The target was an archaeal ADP-ribose pyrophosphatase.

Target sequence: MEHQRPRITAAVLVEKDGKFLLAERNKQNYNGYWVIPGGGVQFGETLKDAAVRELKEETNIDADIIKQICYKEIINVPGNYHSIVFYYLAKPKNNNIKAKGDVSQAKFFSIEEIKKLKIAESVELVLKEAGFWK

Starting minibinder sequence: NREARREVRAGLRILAGYAFFRNHDERDRAEIRRVARRLLREYGEYLEPYQREFVEEMLRKAAAQ

Folding the sequences together gives this model.
């Protein structure tokens, strides 16, 4: 069954001392790819609440949202995938990282470290938009 | 026919995920080739033209690396 409407997703780029929190996702055929933590917005939930909730669920990090960085349209019609992802910038309120669910690791990385990782395309694009990518 | 459609959807979803990621290693490229080749060889008659084009492009990229 093809989707009739795009999915709405919220994600949060957590920054501390020039490093950025990423989550490693290992799905059936995707191993070792790092992404910005986030997930689907639930009915009755604001974008910011969804971003913070997903961050906590995936990494155990609480964060204060500073601003919205951008949004991205992630579209692949052959794969039946269409999502609008809203990206926020935040500061962490704690440092007790604990990867959960389908997140196998979560860690803060410097920009130079991120350049060496297998990443979602959005990691680079969002960091550029936020002014951190050098 | 129903099973074939499920396999096509599953394979296309796997390839679509890889299309959003960068810096694939050889294990990733091999998996892309395996899925793409299976779709073309075993389910080619179930691929719409736009789906086939996507699968073929993914295969070309993974084979060239």
């Amino acid at each position: 069954m093809e989707h009739q409407r795009p999915r709405i997703t919220a994600a949060v780029l957590v920054e501390k001392d020039g490093k950025f929190l990423l989550a490693e996702r290992n799905k059936q055929n995707y191993n070792g790819y790092w992404v910005i933590p986030g997930g689907g917005v639930q009915f009755g939930e604001t974008l910011k609440d969804a971003a913070v909730r997903e961050l906590k669920e995936e990494t155990n990090i609480d964060a204060d949202i500073i601003k919205q960085i951008c949004y991205k349209e992630i579209i692949n019609v052959p794969g039946n995938y269409h999502s609008i992802v809203f990206y926020y910038l935040a500061k962490p309120k704690n440092n007790n990282i604990k990867a959960k669910g389908d997140v196998s690791q979560a860690k803060f990385f410097s920009i130079e470290e991120i350049k060496k990782l297998k990443i979602a395309e959005s990691v680079e694009l969002v960091l550029k938009e936020a002014g951190f990518w050098k | 026919n129903r099973e074939a459609r499920r396999e096509v959807r599953a394979g296309l979803r796997i390839l679509a995920g890889y299309a959003f990621f960068r810096n694939h290693d050889e294990r990733d490229r091999a998996e892309i080739r395996r899925v793409a080749r299976r779709l073309l060889r075993e389910y080619g008659e179930y691929l719409e033209p736009y789906q086939r084009e996507f699968v073929e492009e993914m295969l070309r990229k993974a084979a060239a690396q």

All structures and outcomes described here were computed predictions, and none was measured in an assay.

In trial 1, predicted affinity after the binder mutation A16G stood far below that of the starting sequence, which remained the working design. In helix 1, A16 had rested against target N76, whereas glycine made a backbone hydrogen bond to it. Losing the methyl group probably loosened both this contact and the helix, and binder I14 and Y18 also lost contacts with target N29.

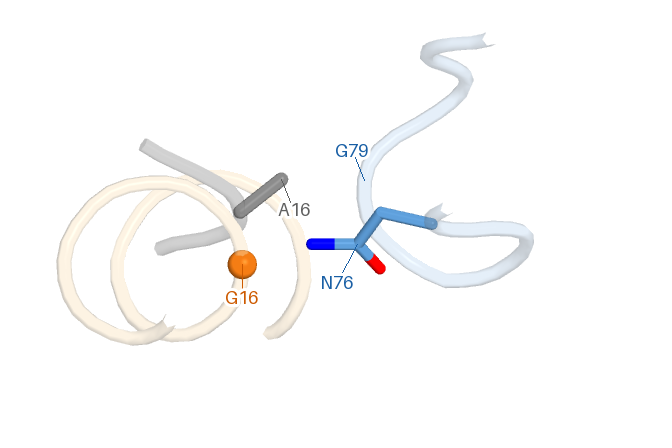
A16G near target N76 and G79, with the old side chain in gray, the new one in orange and target residues in blue. In every panel, a dashed line is a polar contact in that particular model; the text goes by what most predictions agree on, which may be fewer bonds.

For predicted binding, H24M in trial 2 was inconsequential and was not kept. The loop histidine had lain against target Y33 and hydrogen-bonded to it, while methionine only grazed target K118. Either the histidine contacts contributed little, or gains nearby offset them, including a salt bridge from binder R22 to target E124.

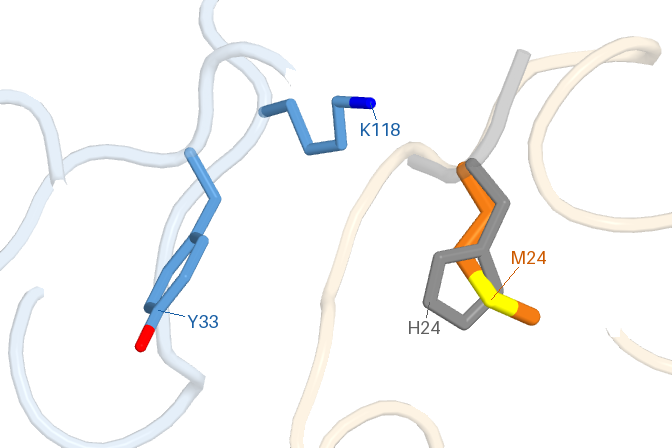
H24M with target Y33 and K118.

When F20L and D28E were introduced in trial 3, modelled binding was greatly weakened. F20 in helix 1 had contacted target I74, I75, N76 and Y81 and shared a backbone hydrogen bond with target E121; leucine retained only the Y81 contact. In helix 2, E28 preserved the salt bridge to target K118 but lost the contacts with target Y33. Leucine plausibly underfilled the site, although the mutations were not tested separately.

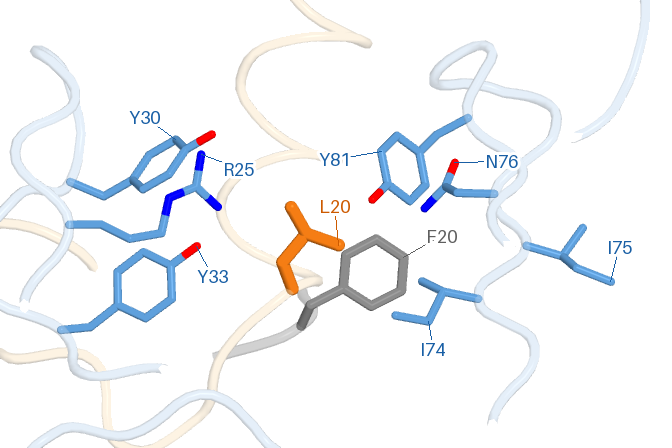
F20L among target I74, I75, N76 and Y81.

With Y18E in trial 4, the complex was predicted to be less stable. The helix 1 tyrosine had leaned on target N29 and Y30 and hydrogen-bonded to the N29 backbone. Glutamate kept the Y30 contact and formed a hydrogen bond to target Y33 and a salt bridge to target K118. These polar gains apparently did not repay the loss of the aromatic ring and its hold on N29.

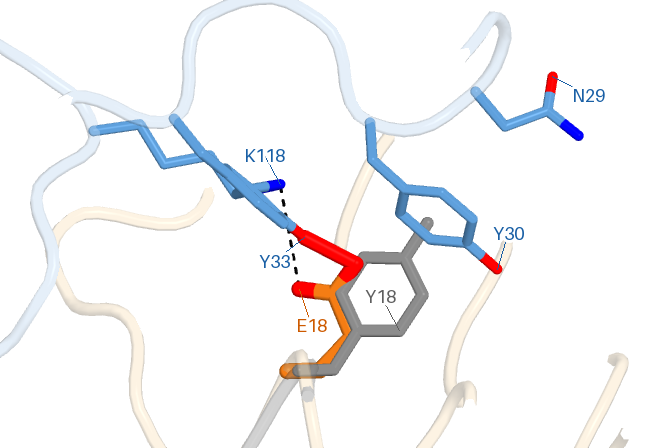
Y18E with target N29, Y30, Y33 and K118.

Computed affinity after F20Y and F54A in trial 5 fell far below that of the working design. Tyrosine kept the contacts with target I74, N76 and E121 but not those with I75 and Y81. In helix 3, F54 had covered target N76 and P78, whereas alanine made no consistent contact. The added hydroxyl, the missing ring or both could have been responsible.

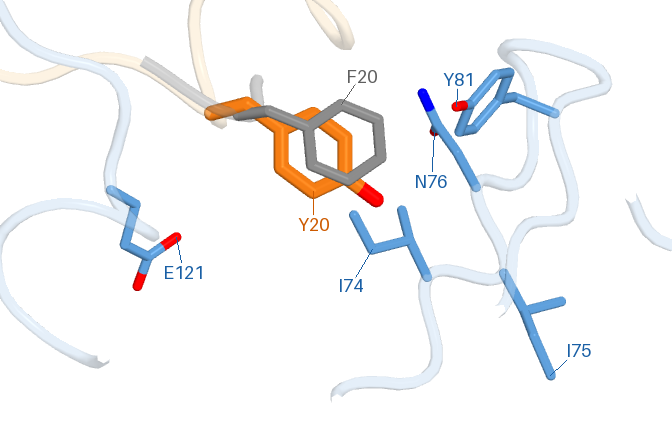
F20Y with target I74, I75, N76, Y81 and E121.

In trial 6, H24F made little difference to predicted binding and was not adopted. Phenylalanine could not reproduce the histidine's hydrogen bond to target Y33 and only brushed that residue. Together with H24M, this suggested that the bond was dispensable.

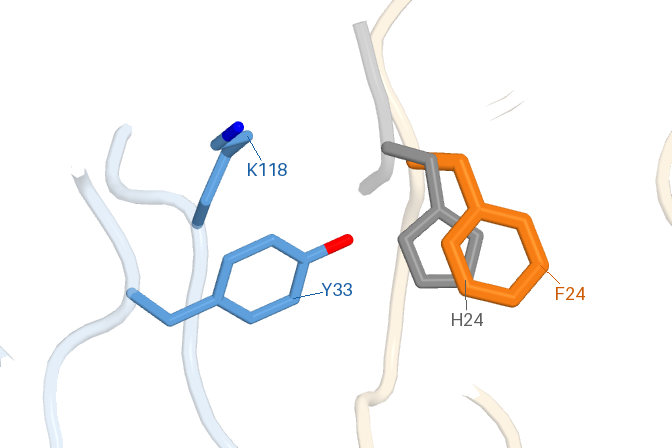
H24F beside target Y33 and K118.

Introducing R22D in trial 7 weakened modelled binding. This loop position kept its backbone hydrogen bond to target I119 and still touched target E121, but the salt bridge to E121 disappeared. A carboxylate was probably a poor match for this acidic part of the target.

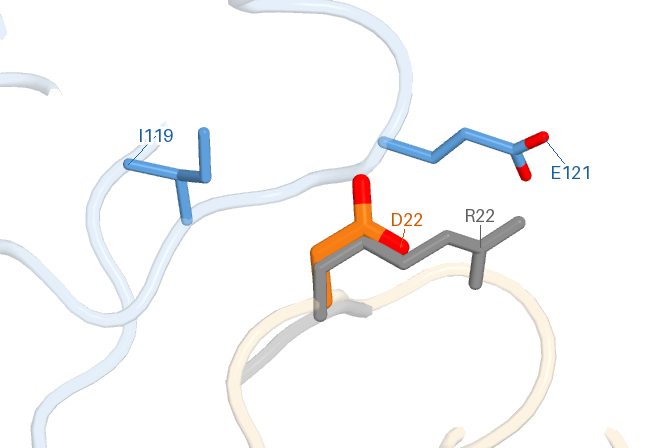
R22D with target I119 and E121.

Once the binder acquired L12I and R13K in trial 8, the computed complex was less stable. Both positions lay in helix 1. Isoleucine met target P78 as leucine had, but lysine lost the backbone hydrogen bond that R13 had made to target Y30 and found no lasting partner. Binder A16 also parted from target N76, and the decline could not be assigned to either mutation alone.

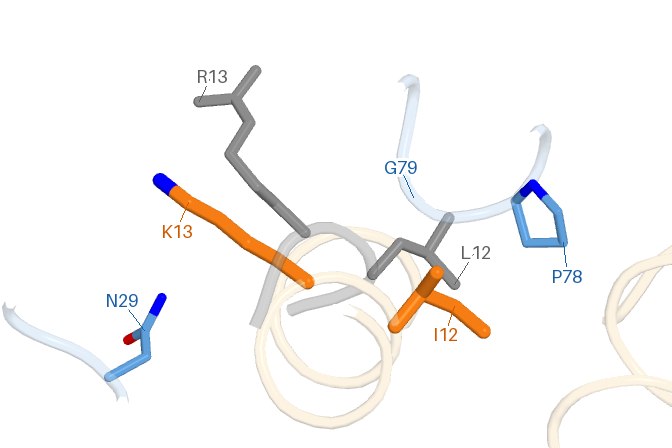
L12I and R13K near target N29, P78 and G79.

Predicted affinity after F54W in trial 9 stood far below that of the working design. Tryptophan contacted target N76 and P78 just as phenylalanine had, so its own partners did not explain the drop. The larger ring may have shifted the binder, since contacts were lost elsewhere, including that of binder F20 with target I75.

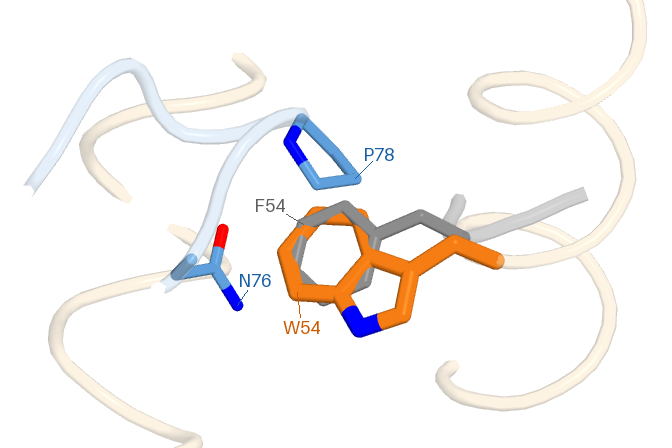
F54W against target N76 and P78.

For modelled binding, F21L in trial 10 was beneficial, and it entered the working design. The loop phenylalanine had reached target Y33, V35, I119 and A120, while leucine touched only Y33. Neighbouring binder R22 settled against target I119, although binder H24 lost its contacts with target Y33. The smaller side chain may have let the loop sit more comfortably, but the contacts alone did not account for the gain.

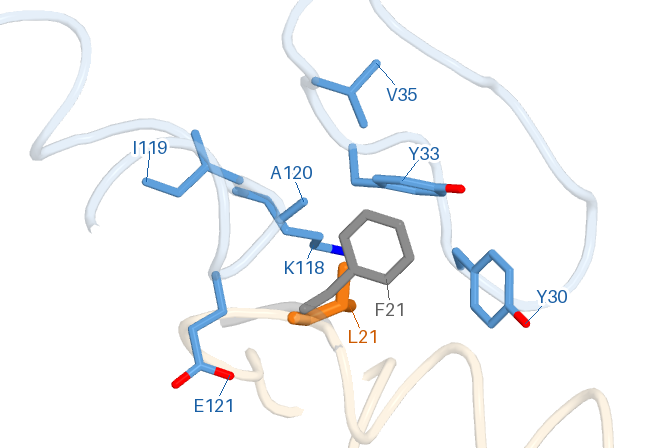
F21L among target Y33, V35, I119 and A120.

When I14H and Q51M were added in trial 11, predicted binding improved, and both were carried forward with F21L. In helix 1, I14 had touched target N29 and made a backbone hydrogen bond to target Y30. Histidine kept that bond, lay against Y30 instead of N29 and hydrogen-bonded to the tyrosine through its side chain. In helix 3, methionine only skimmed target P78, where Q51 had rested. The polar ring of histidine seemed the likelier source of the gain, but no variant isolated it.

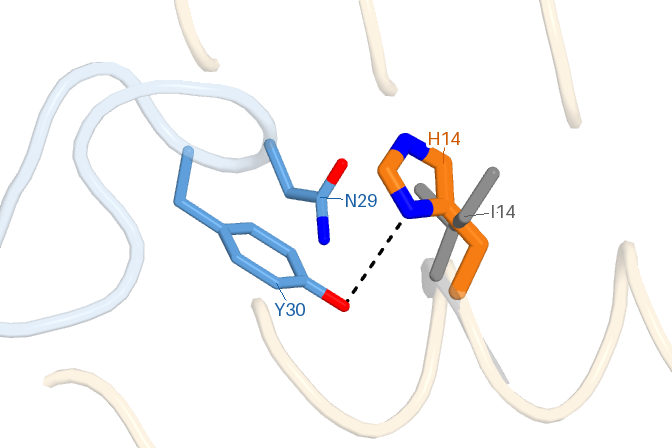
I14H with target N29 and Y30.

With D28W and F54V in trial 12, the complex was expected to be far less stable than with the working design. D28 had formed a salt bridge to target K118, and F54 had covered target N76 and P78. The mutant could not be placed reliably on the target, so its contacts were unknown. Removing the charge or shrinking the hydrophobic side chain could each have contributed.

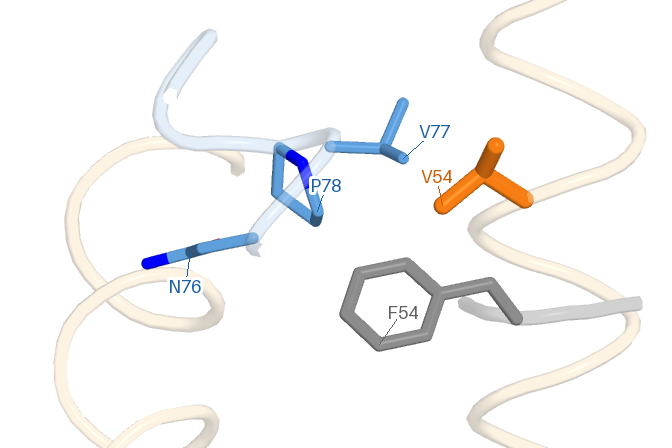
F54V with target N76, V77 and P78.

Modelled affinity after A16E and D28S in trial 13 lay far below that of the working design. Again, no dependable binding arrangement emerged. Glutamate may have been too large or too charged for the place where A16 met target N76, and serine could not maintain the salt bridge to target K118. Their separate effects were unresolved.

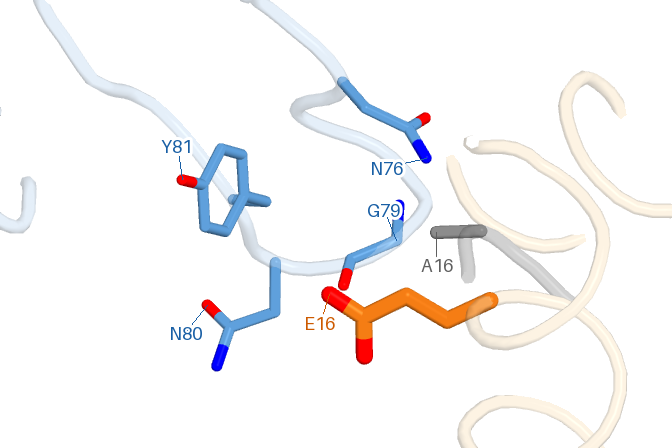
A16E near target N76, G79, N80 and Y81.

For predicted binding, R22F in trial 14 was very harmful. In the working design, R22 had contacted target I119, E124 and W133, with its salt bridge now directed to E124. Phenylalanine kept the backbone hydrogen bond to I119 and lay against target I119, E121 and E124, but lost the salt bridge and the W133 contact. A nonpolar ring presumably suited the glutamates much less well than a positive charge.

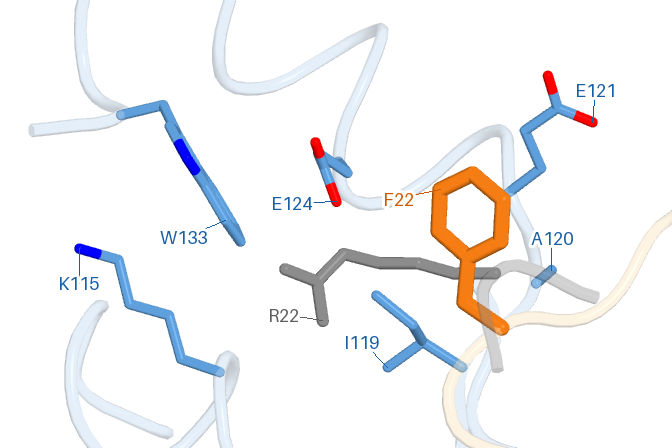
R22F with target I119, E121, E124 and W133.

When F20W and Y50F were introduced in trial 15, computed binding was sharply weakened. Tryptophan retained the contacts of F20 with target I74, N76, Y81 and E121, and F50 in helix 3 stayed against target V77 and P78 as tyrosine had. The unchanged contacts offered no explanation. Extra bulk at binder position 20 and the missing hydroxyl at position 50 both remained possible causes.

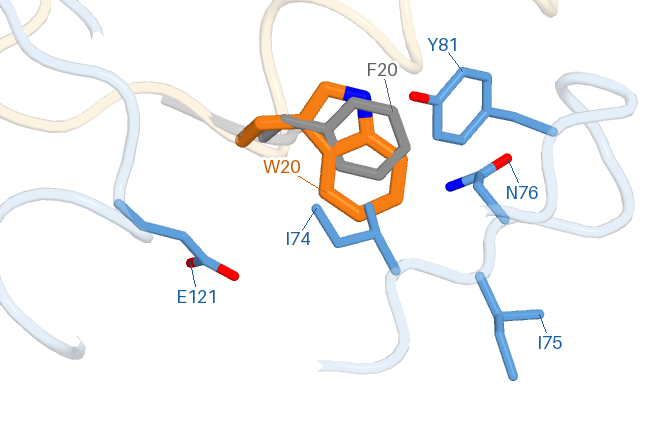
F20W among target I74, I75, N76, Y81 and E121.

With R27E in trial 16, the complex was predicted to be about as stable as before, and the working design was unchanged. The helix 2 arginine had contacted and hydrogen-bonded to target N31, which glutamate scarcely reached. Tolerance of a charge reversal implied that this contact contributed little.

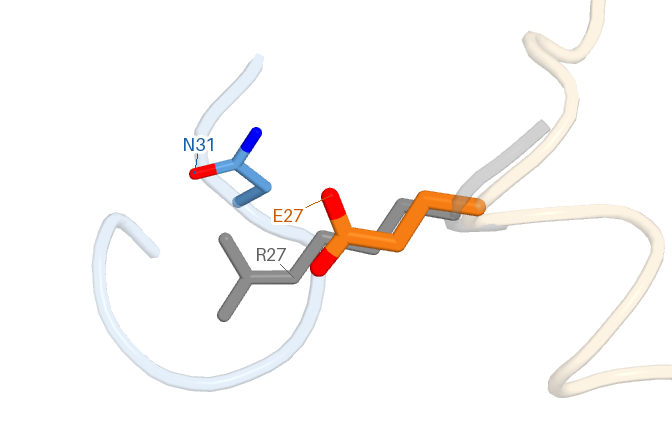
R27E beside target N31.

Predicted affinity after R22Y in trial 17 stood below that of the working design. Like phenylalanine, tyrosine kept the backbone hydrogen bond to target I119 but gave up the salt bridge to target E124 and the contact with target W133. Its hydroxyl may have made it less costly than phenylalanine beside the acidic residues. Every replacement tried here removed the positive charge and lowered predicted affinity.

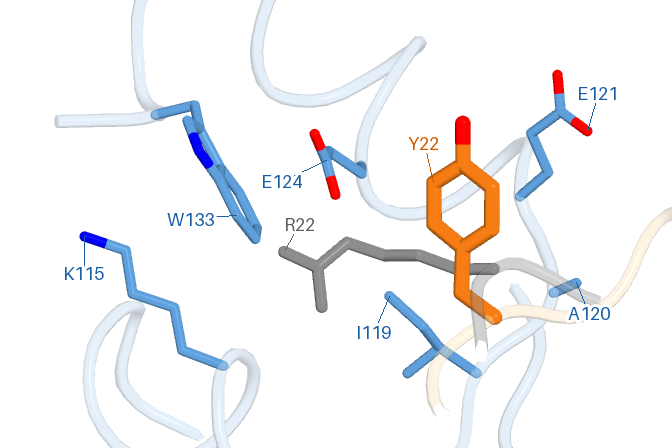
R22Y with target I119, E121, E124 and W133.

For modelled binding, R13Y and L21W together in trial 18 were strongly harmful. Binder position 13 made only glancing contacts before and after, while tryptophan added target Y30 to the Y33 contact that leucine had made. Binder R22 no longer lay against target I119 and E124, and binder H14 lost its side-chain hydrogen bond to target Y30. Crowding of the loop would fit the earlier benefit of F21L, although a cost from R13Y could not be excluded.

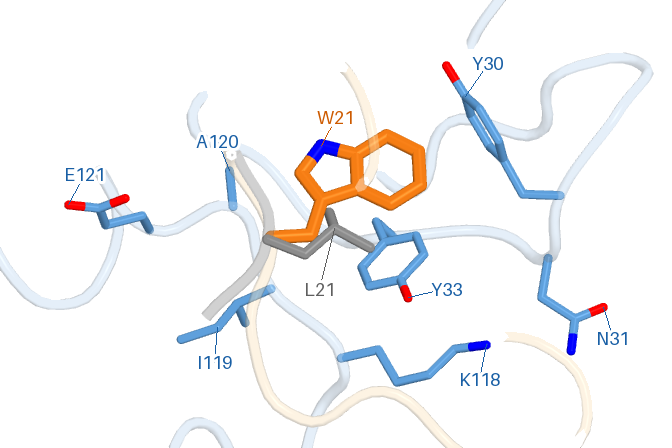
L21W among target Y30, Y33, I119 and A120.

The best design overall combined I14H, F21L and Q51M. Its interface was modelled with confidence, and its predicted binding was far better than that of the starting design.

Final sequence: NREARREVRAGLRHLAGYAFLRNHDERDRAEIRRVARRLLREYGEYLEPYMREFVEEMLRKAAAQ

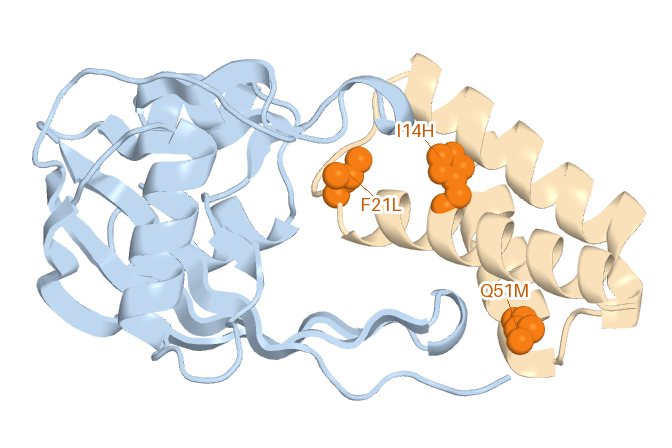
The final complex, with the target in pale blue, the binder in pale orange and the side chains changed from the start as orange spheres.

Overall, the predictions favored phenylalanine at binder positions 20 and 54, covering target I74, N76, P78 and Y81, with alanine at position 16 against target N76. In the binder loop, they favored leucine over a larger aromatic residue at position 21, and arginine at position 22 to pair with target E121 or E124 while its backbone bonded to target I119. Target Y30 was best served by tyrosine at binder position 18 and histidine at position 14, the latter tested only alongside Q51M. Binder D25 and D28 complemented target K118, although neither contribution was isolated, while binder positions 24 and 27 tolerated the replacements tried.

The changes to avoid, according to the predictions, were glycine at binder position 16, glutamate at 18, acidic or aromatic residues at 22 and tryptophan at 54. Paired mutations also argued, less directly, against replacing F20, shrinking F54 or placing glutamate at position 16.